# Substitutions in an antibody Fv against a lysozyme inhibitor domain

The surface covered by the antibody consists of several loops and short stretches of strand on a C-type lysozyme inhibitor domain-containing protein from Sphingomonadales. All structures and binding outcomes here are computed predictions, and none comes from an assay.

Target sequence: MLAGCSGTDTADTSSNNQAEAPPVAMPPPIVASHTYRCVGGDVIYVDFLKDELSINVRQGSSGPSARLTAPAPDSTYAGNGMTLTVSGKDIDVREPGKPSRKCARA

Starting antibody: VH: QVQLVQSGAEVKKPGASVKVSCKAFGYIPFSPAFHWVRQAPGQGLEWVGWISYYSGKTNYAQKFQGRVTMTRDTSISTAYMELSRLRSDDTAVYYCARIKGGETGWGIWGQGTMVTVSS VL: DIQMTQSPSSVSASVGDRVTIACRASESIPKVLNWYQQRPGKAPQLLIYAASNLASGVPSRFSGSGSGTDFTLTINSLQPEDFATYYCQQHFDAVRTFGGGTKLEIK

A model of the two together, with the target as the first chain:
């Protein structure tokens, strides 16, 4: 496991009545990864996580990764102002104030 | 290719418990929850709850909260639904269901388990 | 909980007819809606997912449409094997809710 996350140790400013809490548990492992090609040429990368409730979404090869969550395993994923719905080999991606994008699995 | 096979019919008295099993055969690499649905004679479909296969997280319909327990055994690909303090109106066929591949509806259903609650 | 209302509760039609079944959600569920067929004595079978996508193996005479709160299942050129009860089902939130069902009787 390569932890290298930028969110290290900034919580070391002290409170005298408790030890620093351990970091939250590492995210669930990735169980599937797919690449989607959208109308208009955008590429979206999706990692499906083992908890069956989370995905990682990256727009483009160098874009930031966003974690989306669903209230149940077969529900729409949402987070960071985005929703993503899986429909067979396709996804429907929505962001407020933008047209929806339909993307097919590559 | 993927099948859900449920345990056999049960006859129970009021106040008893029943535990229905649902064994998955075949491969689903992205395997979401097992859903449980019941159907009383002559009635519609009623969702009981889901259990996330890998994490064991559960969510139950409010009506069953406190009487239903869902578990799973990942070593034998089996989900369970236990309903306690049975009443005559719990008489129903109980189904398990899962999504099929990337289709977000439940494309895979067990054959159903008839649970009869009578004095 | 999101309530799902189906109409009509039953319908009679002849082979070859076009039948339309409606489903209304009590709040918006974008396209997060499935349709199931249940033949007498059988487990339900998925027909449509995400409002409009045919499930694997479902004949093309079935179609779904709608978004938000109003959804429609259409059967073109009704066949004898389409005698069944049809259910809509939302899965937008953590709770799943079925419509009350529509029984299709073939004359």
């Amino acid at each position: 496991m390569l932890a290298g996350c930028s969110g290290t140790d900034t919580a070391d400013t002290s409170s005298n009545n408790q030890a620093e809490a351990p970091p939250v548990a590492m995210p669930p492992p990735i169980v599937a990864s797919h690449t989607y090609r959208c109308v208009g040429g955008d590429v979206i990368y999706v990692d499906f996580l083992k908890d069956e409730l989370s995905i990682n979404v990256r727009q483009g090869s160098s874009g930031p990764s966003a974690r989306l969550t669903a209230p149940a395993p077969d529900s729409t994923y949402a987070g960071n102002g985005m929703t993503l719905t899986v429909s067979g080999k396709d996804i429907d991606v929505r962001e407020p104030g933008k047209p929806s994008r339909k993307c097919a699995r590559a | 290719q993927v099948q859900l096979v449920q345990s056999g019919a049960e006859v129970k008295k009021p106040g008893a418990s029943v535990k229905v099993s649902c064994k998955a055969f075949g491969y689903i690499p992205f395997s979401p929850a097992f859903h449980w649905v019941r159907q009383a004679p002559g009635q519609g479909l009623e969702w009981v709850g889901w259990i996330s296969y890998y994490s064991g997280k559960t969510n139950y319909a409010q009506k069953f909260q406190g009487r239903v327990t869902m578990t799973r055994d990942t070593s034998i690909s089996t989900a369970y639904m236990e309903l306690s303090r049975l009443r005559s109106d719990d008489t129903a066929v109980y189904y398990c269901a899962r999504i099929k591949g990337g289709e977000t509806g439940w494309g895979i259903w067990g054959q159903g388990t008839m649970v009869t609650v009578s004095s | 909980d999101i309530q799902m209302t189906q109409s009509p509760s039953s319908v009679s039609a002849s082979v070859g007819d076009r039948v339309t079944i409606a489903c209304r959600a009590s709040e918006s569920i974008p396209k997060v809606l499935n349709w199931y067929q249940q033949r007498p004595g059988k487990a339900p079978q998925l027909l449509i997912y995400a409002a409009s996508n045919l499930a694997s193996g479902v004949p093309s005479r079935f179609s779904g449409s709608g978004s938000g709160t109003d959804f429609t299942l259409t059967i073109n050129s009704l066949q004898p094997e389409d005698f069944a009860t049809y259910y809509c089902q939302q899965h937008f939130d953590a709770v799943r809710t079925f419509g009350g069902g529509t029984k299709l009787e073939i004359k």

Numbering is sequential along each chain. Residues labelled heavy or light belong to the antibody, and all others to the target. Each round modifies the reference, the best design so far. The starting antibody has no reliably placed pose, so its contacts cannot be assigned.

## Round 1: heavy isoleucine 99 to leucine, glycine 102 to alanine; light asparagine 53 to aspartate

Two conservative CDR-H3 substitutions accompany a new negative charge in CDR-L2. Predicted binding is essentially unchanged, the pose remains uncertain, and the reference stays.

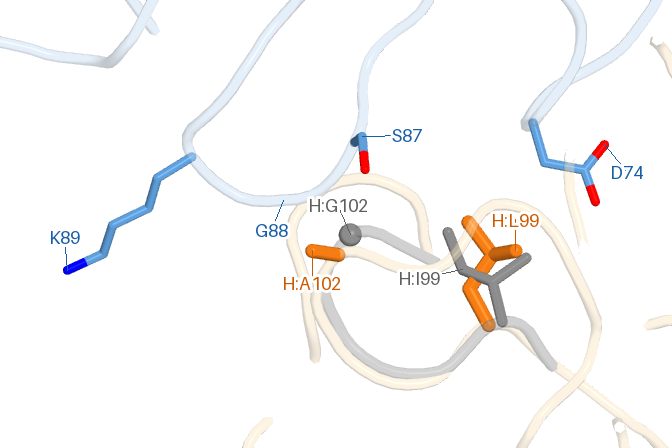
Heavy Leu99 and Ala102 (orange) are shown with the overlaid old residues (gray) and target Asp74, Ser87 and Gly88 (blue). In every panel, a dashed line is a polar contact in that particular model; the description keeps to bonds found in a majority of the models.

## Round 2: heavy serine 31 to aspartate, serine 52 to leucine, glycine 102 to leucine

Each heavy CDR has a small residue enlarged. The variant scores below the reference, with no dependable pose to explain why.

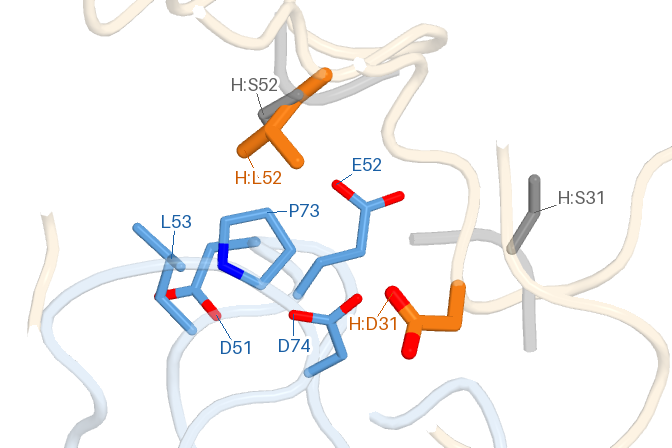
Heavy Leu52 and Asp31 appear with target Glu52, Leu53 and Pro73.

## Round 3: heavy proline 32 to glycine, glycine 102 to arginine

CDR-H1 gains flexibility and CDR-H3 a positive charge. Predicted affinity is lower, and the contacts remain unknown.

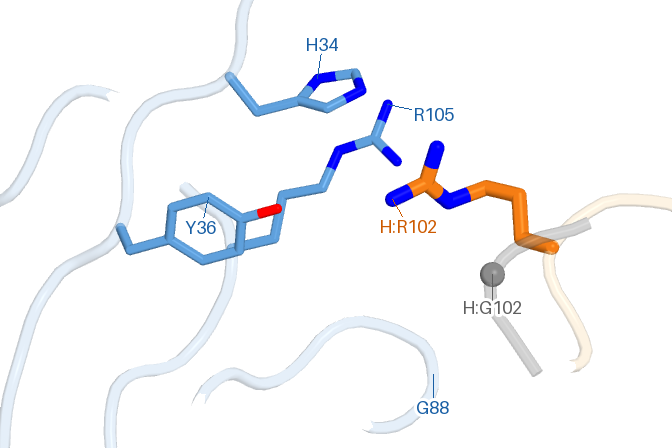
Heavy Arg102 is drawn with target His34, Tyr36, Gly88 and Arg105.

## Round 4: heavy serine 52 to arginine, serine 55 to threonine, threonine 104 to serine; light tyrosine 49 to aspartate

Two new charges come with two exchanges of hydroxyl side chains. The set is computed to be unfavorable and yields no settled pose.

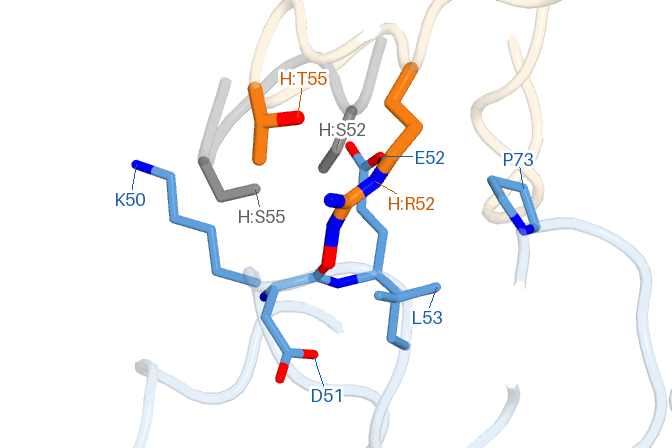
Heavy Arg52 and Thr55 appear with target Lys50 to Leu53 and Pro73.

## Round 5: heavy histidine 35 to tyrosine, glycine 102 to lysine; light histidine 91 to glutamine, arginine 96 to isoleucine

Both histidines are replaced, while CDR-H3 gains a positive charge and CDR-L3 loses one. This antibody is predicted to bind more weakly, for reasons its uncertain placement cannot reveal.

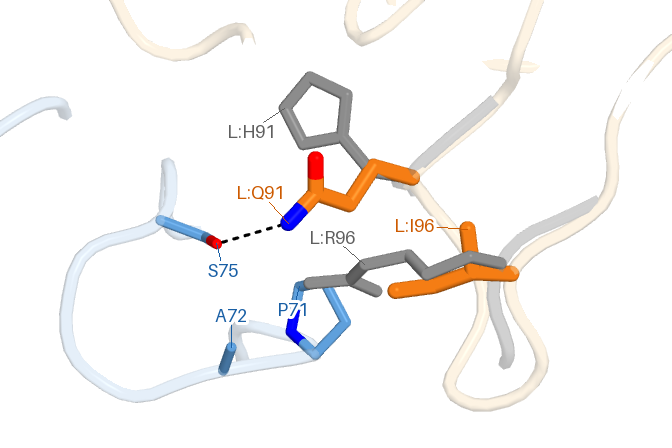
Light Gln91 and Ile96, with the old antibody overlaid, appear with target Pro71, Ala72 and Ser75.

## Round 6: heavy tyrosine 53 to asparagine, glutamate 103 to histidine; light alanine 50 to serine

CDR-H2 loses a ring, CDR-H3 loses an acid, and CDR-L2 gains a hydroxyl. Predicted binding is reduced, again without interpretable contacts.

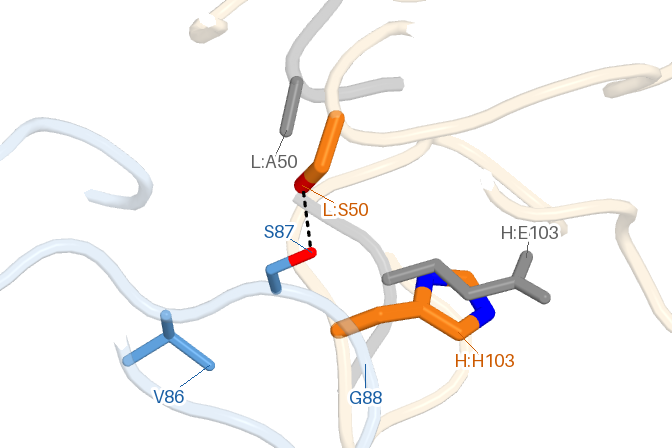
Light Ser50 and heavy His103 are shown with target Val86, Ser87 and Gly88.

## Round 7: light proline 30 to glycine, lysine 31 to isoleucine, valine 32 to serine, histidine 91 to leucine

Three consecutive CDR-L1 residues change along with one in CDR-L3, none with known contacts. The variant is predicted to bind more tightly and becomes the reference.

A well-defined pose now emerges. Light Ile31 rests against Thr85, light Ser32 hydrogen-bonds to Thr76, and light Leu91 packs against Asp74 while its backbone bonds to Ser75. Light Gly30 has no lasting contact. The new residues may anchor the light chain across a strand and a loop, although their contributions cannot be separated.

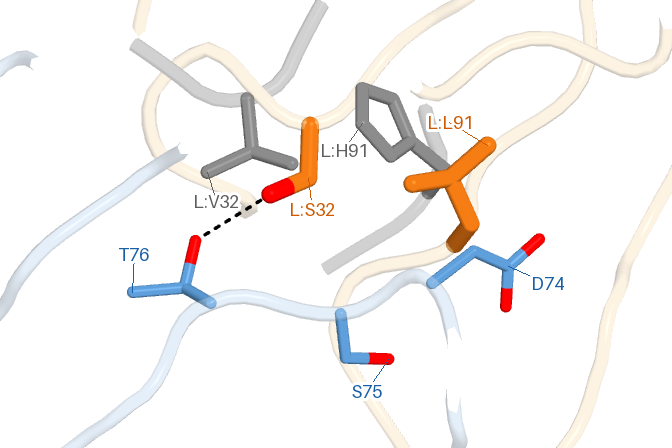
Light Leu91 and Ser32 appear with target Asp74, Ser75 and Thr76.

## Round 8: heavy tyrosine 54 to asparagine, serine 55 to threonine

Heavy Tyr54 in CDR-H2 lies against Lys50 and Glu52, its backbone hydrogen-bonded to the latter, while heavy Ser55 has no regular partner. The variant scores level with the reference, which is retained.

Heavy Asn54 keeps only the Lys50 contact, and heavy Thr55 stays free. Heavy Tyr53 also loses its backbone bond to Glu52, while light Ala50 settles against Ser87. The tyrosine ring thus seems dispensable in this pose.

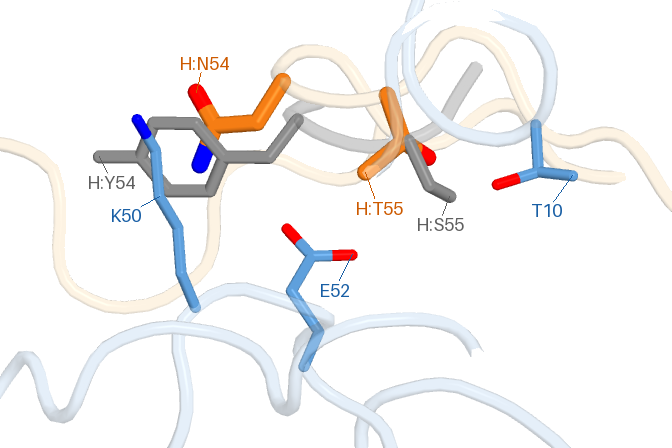
Heavy Asn54 and Thr55 are drawn with target Lys50 and Glu52.

## Round 9: heavy phenylalanine 30 to serine, tyrosine 54 to valine; light arginine 96 to lysine

Heavy Phe30 touches Phe48, and heavy Tyr54 touches Lys50 and Glu52. Light Arg96 forms a salt bridge with Asp74 and a hydrogen bond with Ser75. With the substitutions, predicted affinity is lower and the pose becomes uncertain. Lysine preserves the charge but may not reproduce arginine's hydrogen-bond geometry, though the lost rings could also matter.

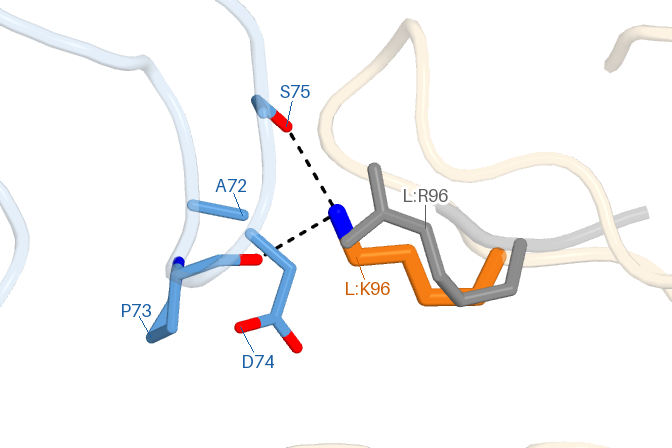
Light Lys96 appears with target Ala72 to Ser75.

## Round 10: heavy glycine 102 to serine; light tyrosine 49 to asparagine, alanine 50 to aspartate

Heavy Gly102 bonds backbone to backbone with Gly88. Light Tyr49, in the framework, covers Ser87 and Gly88 and bonds to the Gly88 backbone, while light Ala50 grazes Ser87. The combination is computed to be unfavorable, leaving no reliable pose. Added bulk or charge may hinder close approach to this uncharged patch.

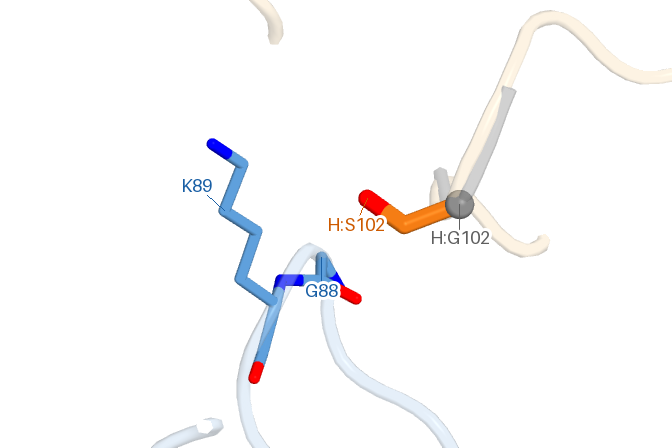
Heavy Ser102, superposed on the reference pose, appears with target Gly88 and Lys89.

## Round 11: heavy tyrosine 53 to alanine; light serine 32 to valine, aspartate 93 to proline, arginine 96 to tryptophan

The backbones of heavy Tyr53 and light Asp93 bond to Glu52 and Ser75 respectively. Light Ser32 bonds to Thr76, and light Arg96 engages Asp74 and Ser75. The variant scores below the reference and cannot be placed securely. Lost polar pairing is a plausible cause, since valine has no hydroxyl, proline no backbone NH and tryptophan no charge.

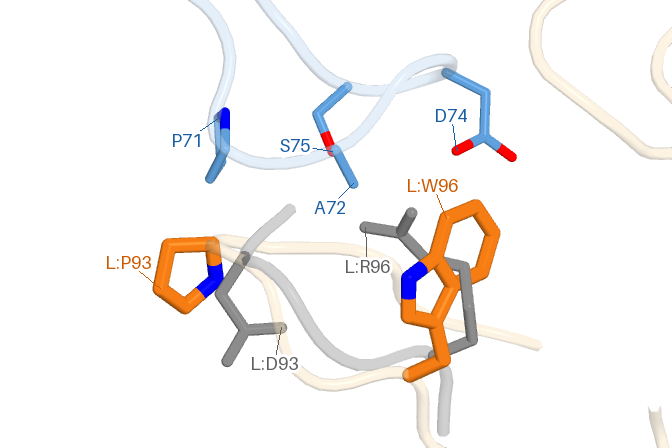
Light Trp96 and Pro93, superposed on the reference pose, appear with target Pro71, Asp74 and Ser75.

## Round 12: heavy histidine 35 to serine, serine 52 to lysine

Heavy His35 brushes Asp74, and heavy Ser52 hydrogen-bonds to target Glu52. Predicted binding is sharply reduced by the pair, and the pose is lost. Despite the nearby acid, a long cation may fit poorly at heavy 52, consistent with round 4, although neither round isolates it.

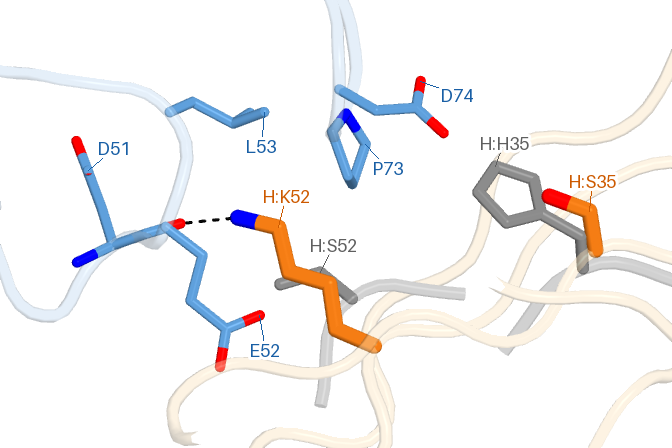
Heavy Lys52 and Ser35 are shown with target Glu52, Leu53, Pro73 and Asp74.

## Round 13: light asparagine 53 to leucine, phenylalanine 92 to tyrosine, aspartate 93 to glutamate

Light Asn53 hydrogen-bonds to Ser87, light Phe92 skims Pro71 and Ser75, and the light Asp93 backbone bonds to Ser75. The resulting antibody is predicted to bind more weakly, with no clear pose. Leucine cannot supply asparagine's side-chain hydrogen bond, which may be part of the reason.

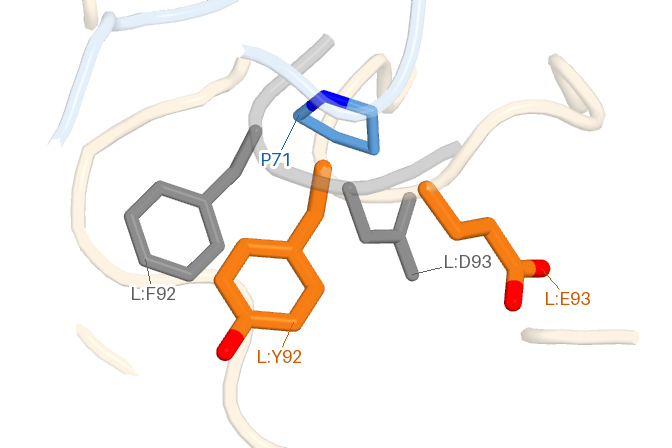
Light Glu93 and Tyr92 are drawn with target Pro71.

## Round 14: heavy tyrosine 54 to arginine, glycine 56 to leucine; light tyrosine 49 to arginine, leucine 91 to aspartate

Heavy Tyr54 meets Lys50 and Glu52, whereas heavy Gly56 is unengaged. Light Tyr49 meets Ser87 and Gly88, and light Leu91 meets Asp74 and Ser75. Predicted affinity is about the same, so the reference stands.

Heavy Arg54 retains the Glu52 contacts, light Arg49 bonds to Ser87, light Asp91 only grazes Ser75, and heavy Leu56 stays free. Asp74 exchanges a hydrogen bond from heavy Trp106 for one from heavy His35, while heavy Tyr53 and Thr104 lose contacts with Glu52 and Val86 respectively. The new bonds may offset the losses, and leucine appears not to be essential at light 91.

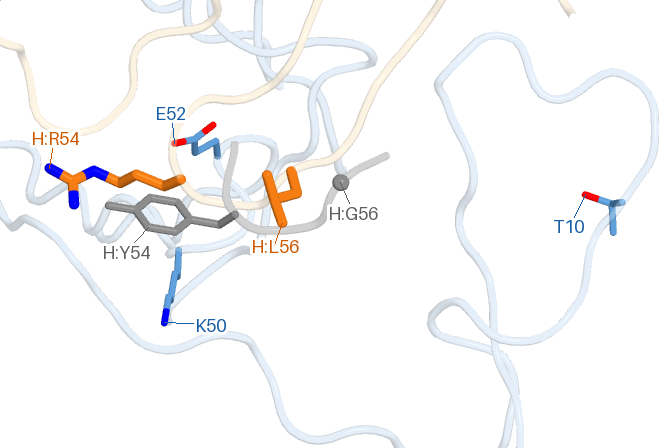
Heavy Arg54 and Leu56 appear with target Lys50 and Glu52.

## Round 15: heavy proline 32 to arginine, serine 55 to asparagine

Heavy Pro32 in CDR-H1 rests on Glu52, and heavy Ser55 has no stable contact. Predicted binding is greatly improved, and both substitutions enter the reference.

Heavy Arg32 still lies against Glu52 but now forms salt bridges with both Glu52 and Asp74, while heavy Asn55 remains unengaged. The pose shifts, bringing heavy His35 onto Pro73 and moving heavy Tyr54 from Glu52 to Pro28 and Pro29. Heavy Tyr53 and Tyr54 give up their backbone bonds to Glu52. One cation joining acids from two target loops is the likeliest explanation, though the arginine is not tested alone.

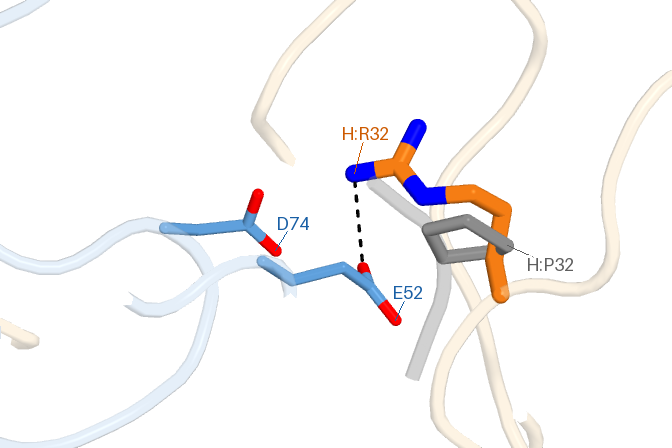
Heavy Arg32 is shown with target Glu52 and Asp74.

## Round 16: heavy arginine 32 to proline; light isoleucine 31 to lysine, leucine 91 to phenylalanine, phenylalanine 92 to lysine

Heavy Arg32 bridges the two acids, and light Ile31 contacts target Thr85 and Asp92. The light Leu91 backbone bonds to Ser75, and light Phe92 lies on Thr76. The variant scores far below the reference and has no settled pose. Removal of the salt bridges probably contributes, possibly compounded by disturbed light-chain packing.

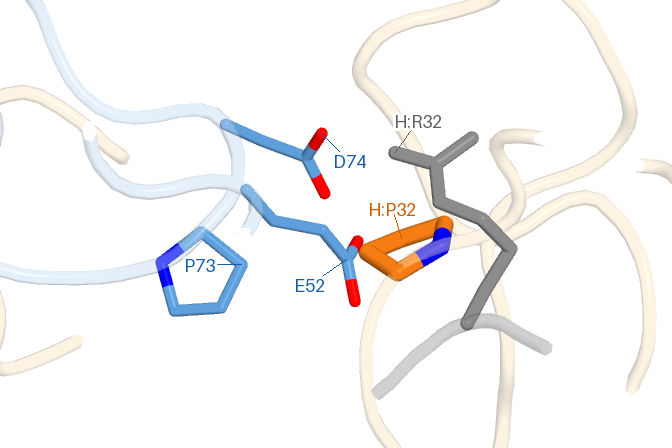
Heavy Pro32, superposed on the reference pose, appears with target Glu52, Pro73 and Asp74.

## Round 17: heavy proline 29 to phenylalanine, serine 52 to leucine, isoleucine 99 to proline

In the current pose, heavy Pro29 and Ser52 lack steady partners, and heavy Ile99 just reaches Asp74. The set is computed to be favorable and is carried forward.

Heavy Leu52 packs against Leu53 and Pro73, whereas heavy Phe29 and Pro99 add no contacts. Light Ile31 gains Ser87, heavy His35 leaves Pro73, and heavy Trp50 and Lys57 leave Leu53. Leucine plausibly suits this nonpolar patch. It also features in the unfavorable set of round 2, so any benefit may depend on the pose and the accompanying residues.

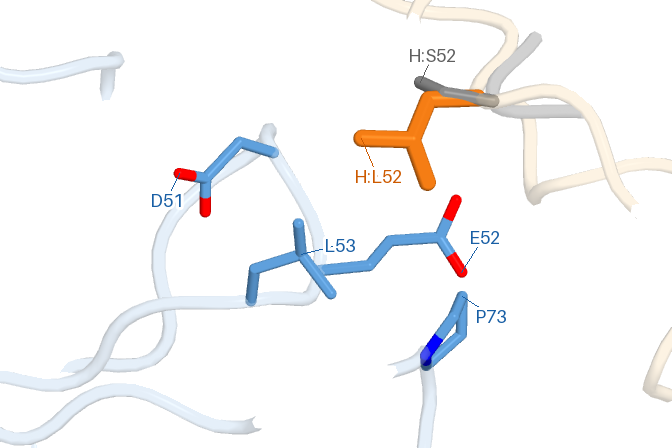
Heavy Leu52 is drawn with target Asp51, Glu52, Leu53 and Pro73.

## Round 18: heavy arginine 32 to lysine; light phenylalanine 92 to tyrosine, aspartate 93 to serine, arginine 96 to glutamate

Heavy Arg32 pairs with Glu52 and Asp74, and light Phe92 skims Pro71, Ser75 and Thr76. Ser75 bonds to the light Asp93 backbone and to light Arg96, which also bonds to the Pro73 backbone. Predicted affinity is lower after these substitutions.

In a shifted pose, heavy Lys32 merely brushes Glu52, and light Ser93 and Glu96 make only glancing contact along Pro71 to Pro73. Light Leu91 loses Asp74 and Ser75, and light Ile31 loses Ser87. Light Tyr92 and Ser32 engage Thr76, and heavy His35 regains Pro73, but these contacts apparently cannot replace the polar network around the two arginines.

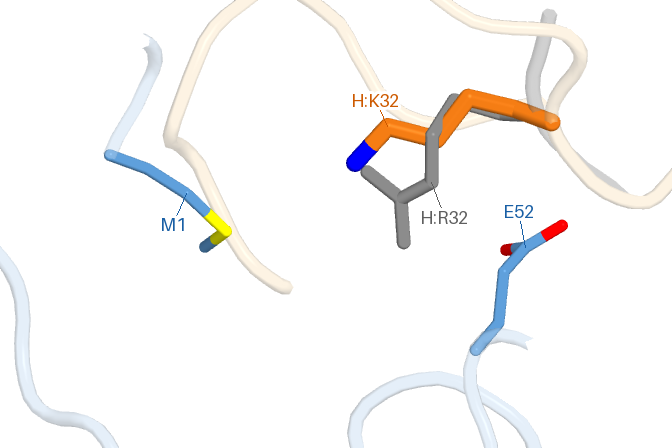
Heavy Lys32, with the old antibody overlaid, appears with target Glu52.

## The resulting antibody and the preferences of the target

The best design is that of round 17, which accumulates the substitutions of rounds 7, 15 and 17 and is predicted to bind far more tightly than the start.

Final antibody: VH: QVQLVQSGAEVKKPGASVKVSCKAFGYIFFSRAFHWVRQAPGQGLEWVGWILYYNGKTNYAQKFQGRVTMTRDTSISTAYMELSRLRSDDTAVYYCARPKGGETGWGIWGQGTMVTVSS VL: DIQMTQSPSSVSASVGDRVTIACRASESIGISLNWYQQRPGKAPQLLIYAASNLASGVPSRFSGSGSGTDFTLTINSLQPEDFATYYCQQLFDAVRTFGGGTKLEIK

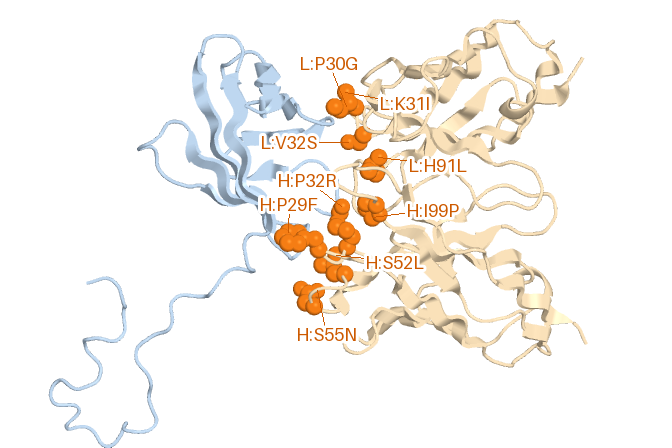
The complex shows the target in pale blue and the antibody in pale orange, with substituted side chains as orange spheres.

On the heavy chain, the predictions favor an arginine at position 32 that reaches both Glu52 and Asp74. Around it they favor nonpolar and aromatic packing, with heavy Leu52 and Trp50 covering Leu53, Ala72 and Pro73, and heavy Phe30 on Val31. Heavy Tyr54 covers Pro28, Pro29, Lys50 and Asp51, although the earlier pose tolerates asparagine or arginine there.

On the light chain, they favor a hydrophobic residue at position 31 against Thr85 and Ser87, and a hydrogen-bonding one at position 53 for Ser87. Light Arg96 holds the Pro73 backbone and Ser75, supported by backbone bonds from light 91 and 93 to Ser75.

Because substitutions always come in groups, the cautions are inferences. The predictions disfavor replacing either arginine, even with lysine, placing a long cation at heavy 52, or enlarging heavy Gly102 beyond alanine. Positive charge appears useful where its reach and geometry match the target's acids, rather than simply anywhere near them.